The surface this binder covers on Csx3, a CRISPR-associated protein from Bacteroidota, is made of short helical stretches and neighbouring loops, where histidines lie among hydrophobic side chains. The binder is an 84-residue minibinder. All structures and binding outcomes here are computational estimates, and none has been measured.

Target sequence: MHFELKEDEKWVVIHFEGEGIILPEELRTISPPDLVKLKLSHKGVVLSGRGPVWLYSFLTHFYHPAAFIATFDTHLNKAVVTSSHVSGFSEGDILEL

Starting binder: SEAEEEERELERELRRLLRRLRRRARSEEERRAVVEIPEEEFVAVVLSEDGVEEAMRIAFLIEDEEDRHDLYDIIWRWWQFLRQ

A model of the two together, with the target as the first chain:
Amino acid sequence: MHFELKEDEKWVVIHFEGEGIILPEELRTISPPDLVKLKLSHKGVVLSGRGPVWLYSFLTHFYHPAAFIATFDTHLNKAVVTSSHVSGFSEGDILEL
Amino acid sequence: SEAEEEERELERELRRLLRRLRRRARSEEERRAVVEIPEEEFVAVVLSEDGVEEAMRIAFLIEDEEDRHDLYDIIWRWWQFLRQ
């Protein structure tokens, strides 16, 4: 599993890409980007990548303290906010990447 | 243990930050969140298993950017600690 980041003013896009089928036990060994070490702890997180629903569930929980969580919709070419701790971002909001 | 030491260090950092927040609080909402709450109650909220949402709401009210980022970092380190 490889992670790439793209910083924006209010959020960071975390893109994940695997080399084929990911197995559930790999959740114990993947190392998603550490936002504290990267000095991004104050931002929202946008999750982007091809993967099973349970990988998205895992990453959403992993990044629970993010200012907000959004997921990228390749059909819309935009991100959809799914949860937020801060005013200005609410569930269902659309983010232009 | 390493885990117990990490938790105690986070608590010490949080108490130091709270004292700084109390000295710098200006808005009514900020003062209500960090001055008018007992220190032990504030610590219990931030370092609870279910406290991330309330702790993040408090962080959003802090006017000073560096202080706000310091609280974000503590909330994240606590969350990461809980997941270990």
């Amino acid at each position: 599993m490889h992670f790439e980041l793209k910083e924006d003013e209010k959020w960071v896009v975390i893109h994940f890409e695997g080399e084929g089928i990911i197995l559930p036990e790999e959740l114990r060994t993947i190392s998603p980007p550490d936002l504290v070490k990267l000095k991004l702890s104050h931002k929202g997180v946008v999750l982007s990548g091809r993967g099973p629903v349970w990988l998205y569930s895992f990453l959403t929980h992993f990044y629970h303290p993010a200012a907000f969580i959004a997921t990228f919709d390749t059909h819309l070419n935009k991100a959809v906010v799914t949860s937020s701790h801060v005013s200005g971002f609410s569930e269902g909001d659309i983010l232009e990447l | 243990s390493e885990a117990e030491e990490e938790e105690r260090e986070l608590e010490r950092e949080l108490r130091r930050l709270l004292r700084r927040l109390r000295r710098r609080a200006r808005s009514e909402e900020e003062r209500r969140a960090v001055v008018e709450i007992p220190e032990e109650e504030f610590v219990a909220v931030v370092l609870s298993e279910d406290g991330v949402e309330e702790a993040m709401r408090i962080a959003f009210l802090i006017e000073d950017e560096e202080d706000r980022h310091d609280l974000y970092d503590i909330i994240w380190r606590w969350w990461q600690f809980l997941r270990q």

The binder begins with two helices against the target. From helix 4, V52 meets target H64 and P65, M56 meets H85, and F60 meets V86. Helix 5, including H69, Y72, D73, W76, R77, W79, Q80 and R83, runs across target D34 to V36, S41, H42 and H61 to A66. Each mutant is made from the current lead, initially this starting design, and compared with it. Substitutions always refer to the binder.

What happens when F60Y in helix 4 is combined with D73L in helix 5?

Result: Predicted binding is far weaker, and the starting design remains the lead. F60 rested on target V86, and D73 hydrogen-bonded to target S41. Leucine cannot make that bond, while tyrosine adds a hydroxyl near a hydrophobic residue. Either could be costly, but the mutant cannot be placed reliably on the target, so its contacts are unknown.

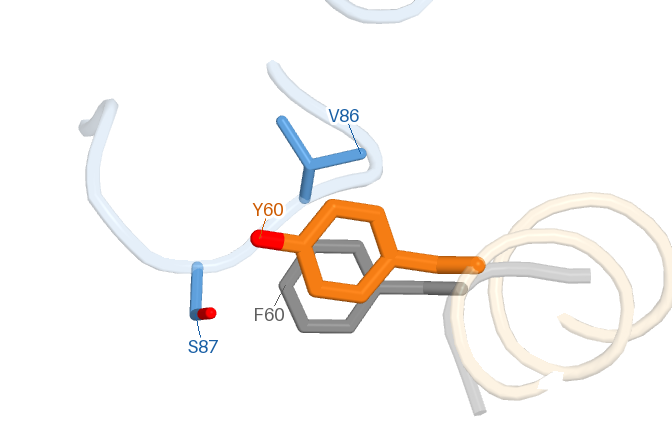
F60Y beside target V86 and S87, with the old side chain in gray, the new one in orange and target residues in blue. Dashes in these pictures mark polar contacts in a single prediction; a bond that most other predictions lack is treated as absent in the text.

How does the design respond to W76R, in helix 5?

Result: The mutant is predicted to bind much more weakly and is dropped. W76 lay against target L35, V36, S41, Y63, P65 and A66 and hydrogen-bonded to the S41 backbone. No dependable arrangement emerges with arginine, whose flexible, charged side chain probably suits this largely nonpolar site less well than a ring.

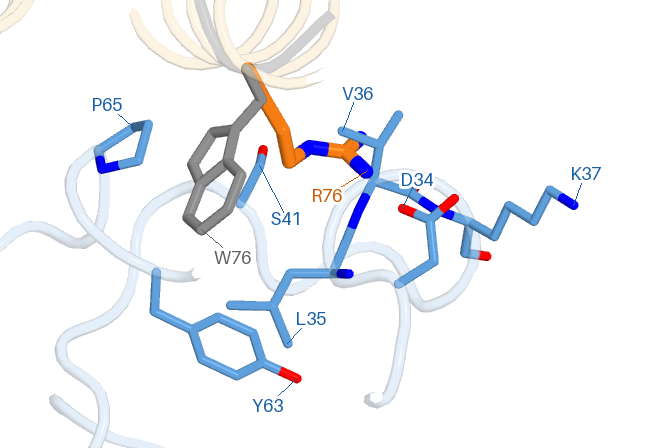
W76R laid onto the earlier design's pose, among target D34, L35, V36, K37, S41, Y63 and P65.

What about W76H, together with E53D in helix 4?

Result: Predicted binding is stronger, and both substitutions enter the lead. H76 gives up target Y63 and A66 but still fits against L35, V36, S41 and P65, and it now hydrogen-bonds to the backbone of P65 as well as S41. A compact ring with two nitrogens can plausibly combine packing with polar contacts here. Meanwhile, where E53 only grazed target H85, D53 hydrogen-bonds to H64. This mutant alone cannot apportion the gain.

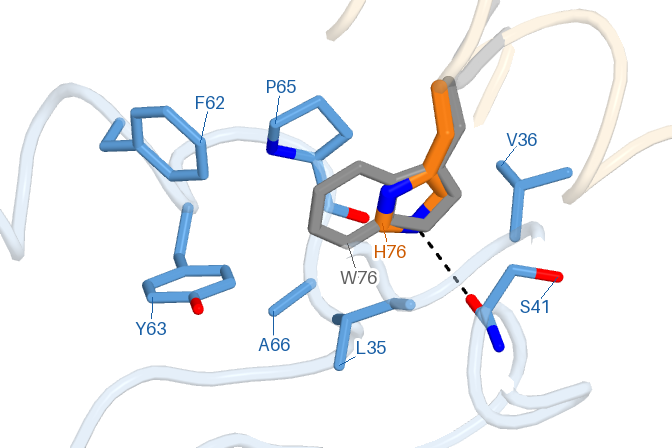
W76H among target L35, V36, S41, F62, Y63, P65 and A66.

Suppose the current lead takes D53V in helix 4 and I75Q in helix 5. What follows?

Result: Binding is far weaker in the prediction, so neither is kept. Valine cannot reproduce the hydrogen bond from D53 to target H64. I75 had only slight contact with target P65, but a polar glutamine might disturb the binder's own packing. With no trustworthy model of the complex, the cause stays open.

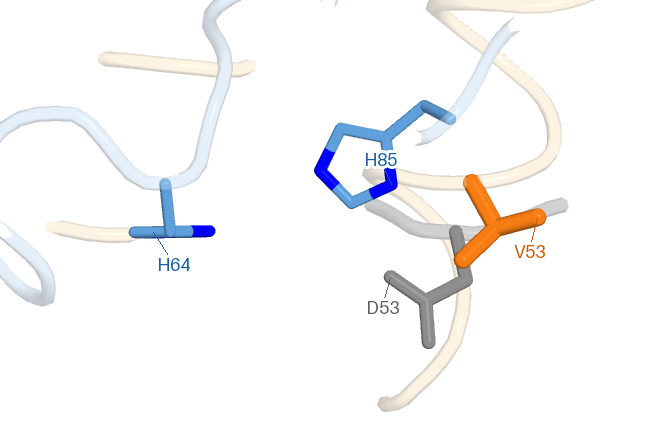
D53V near target H64 and H85.

What do H69Y and R77L, both in helix 5, do as a pair?

Result: They give stronger predicted binding and are both carried forward. The partners stay the same, with position 69 against target H42 and position 77 against V36. Tyrosine offers the histidine a broader aromatic face, and leucine offers the valine a hydrophobic neighbour without a charge. Either improvement in fit could account for the gain.

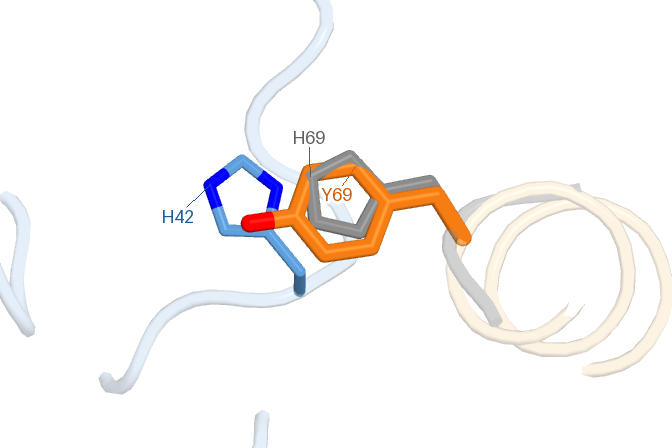
H69Y beside target H42.

Where does M56G in helix 4, paired with I75L, leave the design?

Result: Predicted binding is weaker, and the lead is unchanged. M56 lay against target H85, which glycine hardly reaches, while L75 skims target P65 just as I75 did. Hydrogen bonds also disappear elsewhere, from binder H76 to the P65 backbone and from binder W79 to the F62 backbone. The methionine may help seat the whole interface, although the leucine could share responsibility.

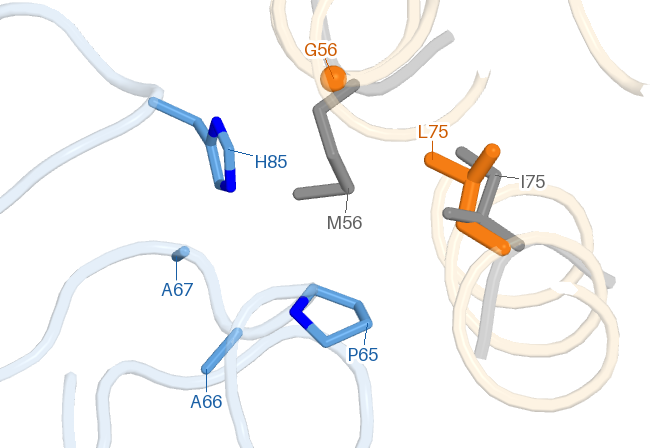
M56G and I75L with target P65, A66, A67 and H85.

What is the effect of W79A, in helix 5?

Result: This single substitution makes predicted binding far weaker and is discarded. W79 hydrogen-bonded to the backbone of target H61 and F62 and lay against H61, H64 and P65. Alanine retains only the P65 contact. The site appears to depend on an indole, which supplies a broad surface and a hydrogen-bond donor together.

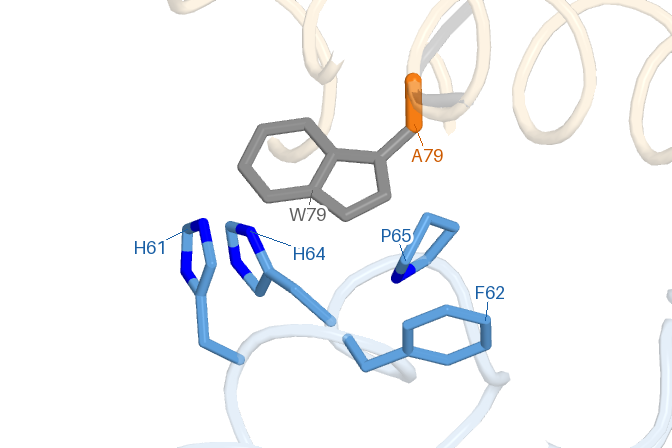
W79A facing target H61, F62, H64 and P65.

How does W79R fare alongside F60H?

Result: Much weaker binding is predicted, and the lead stands. The mutant finds no convincing position on the target. F60 had been touching target V86 and S87, and W79 had covered the stretch from H61 to P65. Arginine can donate hydrogen bonds but probably cannot replace the indole's shape. That would agree with W79A, though F60H may contribute too.

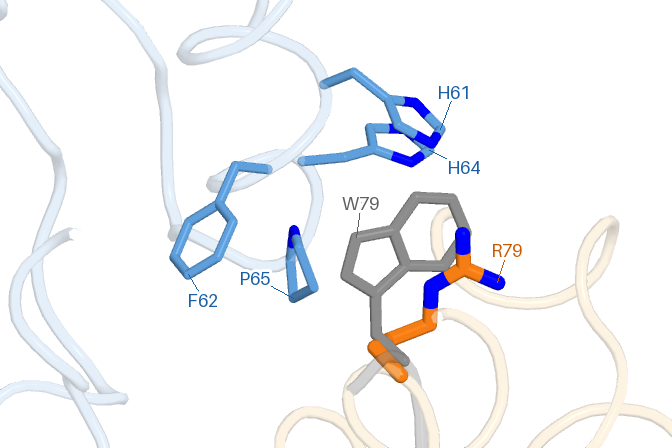
W79R near target H61, F62, H64 and P65.

And if F60G is the only substitution?

Result: Predicted binding becomes stronger, and this mutant is the new lead. The packing of F60 against target V86 and S87 is gone, and glycine makes no lasting contact in its place, so the contacts do not explain the gain. Perhaps removing a bulky ring lets the rest of the binder settle better. A residue that touches the target is not necessarily helping.

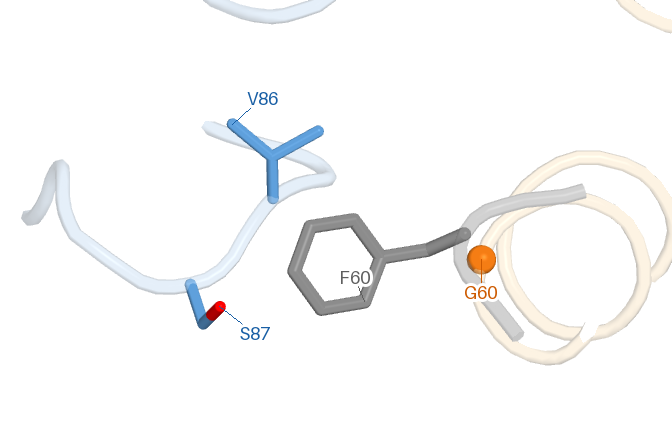
F60G beside target V86 and S87.

What comes of making Y69N and L77G together?

Result: The pair is set aside, with weaker predicted binding. N69 still meets target H42, though with a smaller, nonaromatic side chain, and G77 scarcely reaches target V36, which leucine had covered. Glycine can also destabilize a helix. Reduced packing is a reasonable explanation, but the two positions cannot be judged separately.

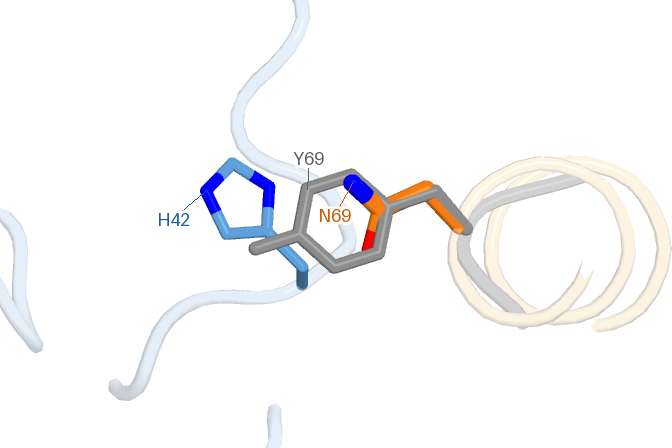
Y69N next to target H42.

Does I74L, in helix 5, make a difference?

Result: Predicted binding is essentially unchanged, so the lead keeps I74. Neither side chain makes sustained contact with the target. Exchanging similar hydrophobic residues away from the interface seems to matter little here.

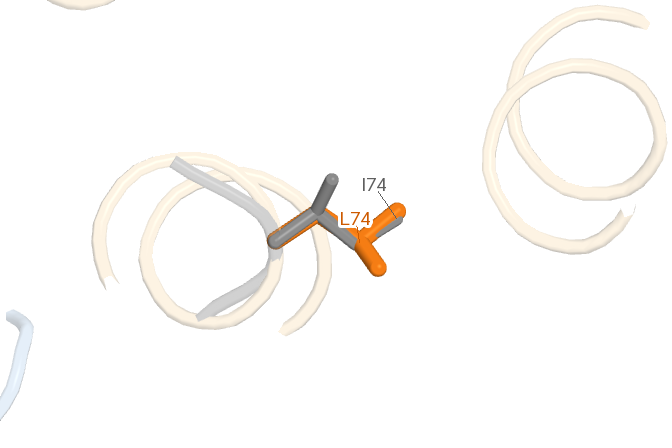
I74L, with no target residue close enough to be drawn.

How does the current lead take Y69E combined with W79R?

Result: Its predicted binding turns far weaker, and neither substitution is adopted. Charged side chains replace both the ring against target H42 and the ring against H61, H64 and P65, and the binder's placement becomes uncertain. Every mutant lacking W79 has done badly, so this one says little about glutamate at 69 by itself.

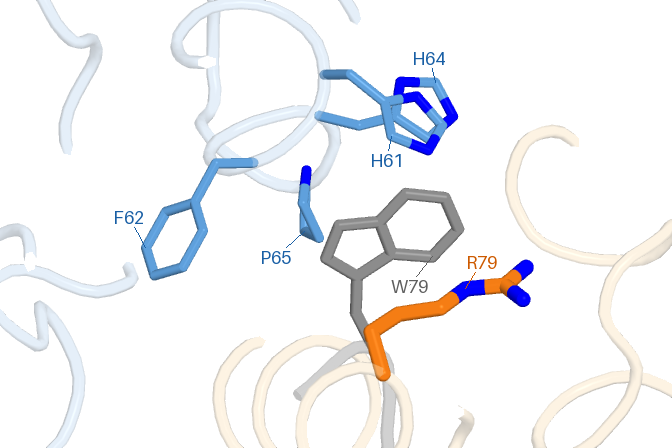
W79R laid onto the earlier design's pose, near target H61, F62, H64 and P65.

What does V52H do in helix 4?

Result: Predicted binding is far weaker, and V52 stays. Valine sat against target H64 and P65. Histidine leaves H64, packs against P65 and H85, and hydrogen-bonds to the P65 backbone. Binder D53 gains packing and a hydrogen bond with H85, while M56 shifts from H85 to A67. Binder H76 loses its bonds to the S41 and P65 backbone. The larger, more polar residue seems to shift the binder, creating local contacts at the expense of more valuable ones.

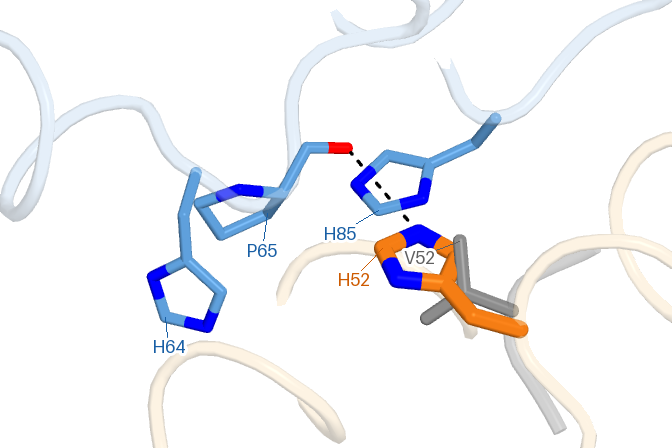
V52H with target H64, P65 and H85, the old binder laid onto the new pose.

What if H76R is made with R83A, further along helix 5?

Result: The prediction is for far weaker binding, and the lead is retained. H76 had packed among target L35, V36, S41 and P65 while bonding to backbone, and R83 had rested on target F62. The new contacts cannot be modelled with confidence. The outcome echoes W76R and fits a poor match for arginine at 76, although shortening R83 may also cost something.

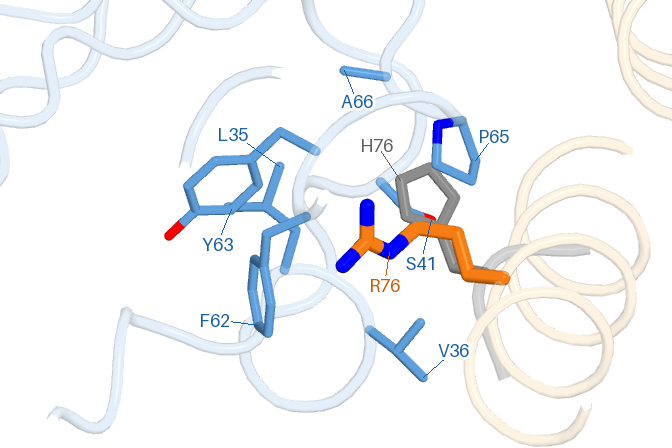
H76R among target L35, V36, S41, F62, Y63, P65 and A66.

How does position 52 respond to V52S?

Result: Again predicted binding is much weaker, and the mutant is not kept. Serine holds on to target H64 but loses P65, and a new hydrogen bond from binder D53 to target H85 does not compensate. Since both a smaller and a larger polar residue fare badly, valine's compact hydrophobic shape is probably what this site favors.

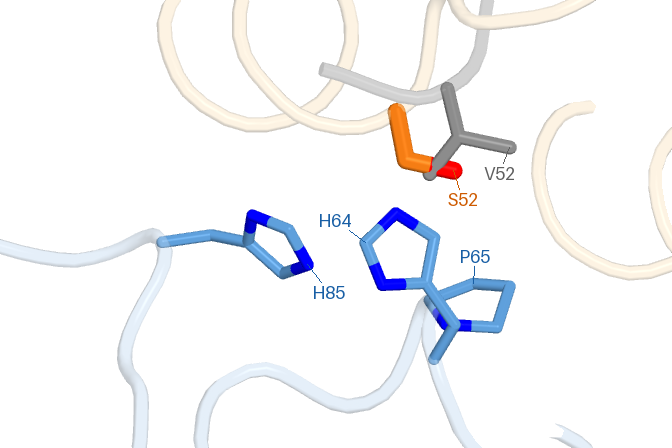
V52S near target H64, P65 and H85.

What happens when D53E restores the starting residue at that position?

Result: Predicted binding stays about level, and the lead keeps D53. In this lead, aspartate only brushes target H64 and H85, without its earlier hydrogen bond, and glutamate brushes just H85. Either acid appears acceptable. This suggests that W76H supplied most of the gain when paired with E53D, though the surrounding design has changed since then.

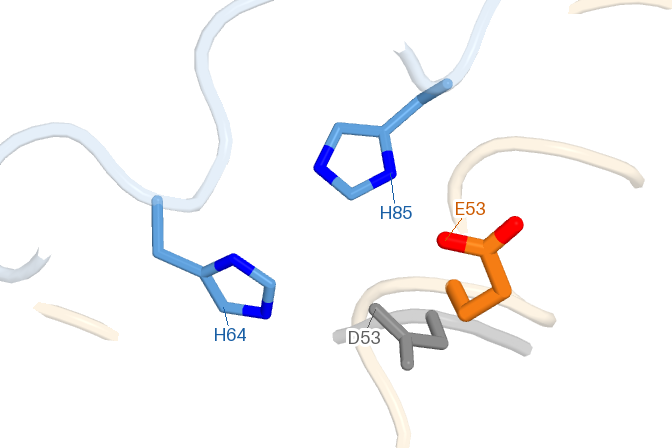
D53E near target H64 and H85.

What is the outcome of V52E together with D73E?

Result: Far weaker binding is predicted, so both are left out. V52E puts a charge where valine met target H64 and P65. D73E lengthens a side chain that touched target V36 and hydrogen-bonded to S41. No reliable complex is obtained. The other replacements of V52 make it a likely cause, but the effect of D73E is not isolated.

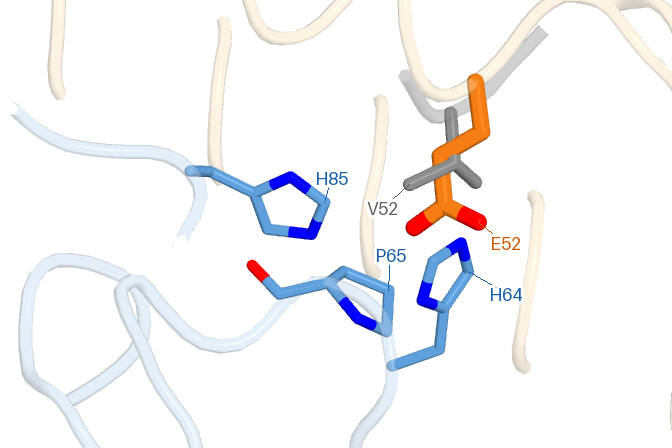
V52E laid onto the earlier design's pose, near target H64, P65 and H85.

The best design overall is the lead that emerged with F60G, carrying E53D, F60G, H69Y, W76H and R77L. Its interface is modelled with confidence, and its predicted binding is far stronger than that of the starting design.

Final binder: SEAEEEERELERELRRLLRRLRRRARSEEERRAVVEIPEEEFVAVVLSEDGVDEAMRIAGLIEDEEDRYDLYDIIHLWWQFLRQ

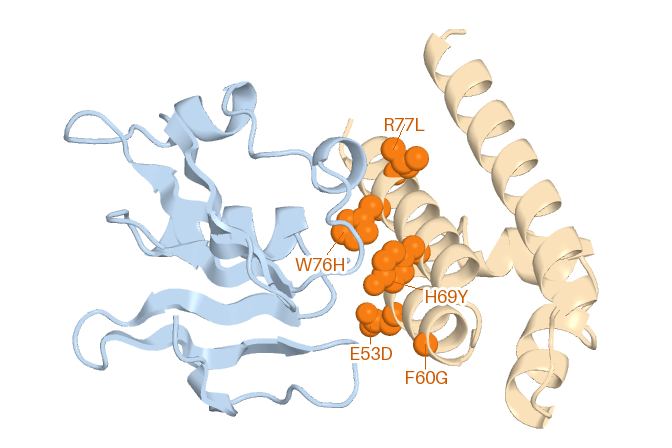
The whole final complex, with the target in pale blue, the binder in pale orange and side chains that differ from the start as orange spheres.

For this target, the predictions favor an interface carried by binder positions 52, 76 and 79, which surround target P65. Position 52 suits a compact hydrophobic valine against H64 and P65. Position 76 suits a ring, with histidine packing on L35 and V36 and bonding to the S41 and P65 backbone. Position 79 suits tryptophan, which covers H61, H64 and P65 and bonds to the H61 and F62 backbone.

Around these, the favored design has tyrosine at 69 against target H42, leucine at 77 against V36, methionine at 56 against H85 and aspartate at 73 bonding to S41, although these were only changed in pairs. Binder Y72 on target S41 and H42, Q80 bonding to D34, and R83 on F62 complete the interface without having been tested individually. Position 53 accepts either acid, and 60 does better with glycine than with phenylalanine. The predictions argue against polar or charged residues at 52, arginine at 76, giving up the tryptophan at 79, and stripping side chains from the supporting positions around H85 and V36.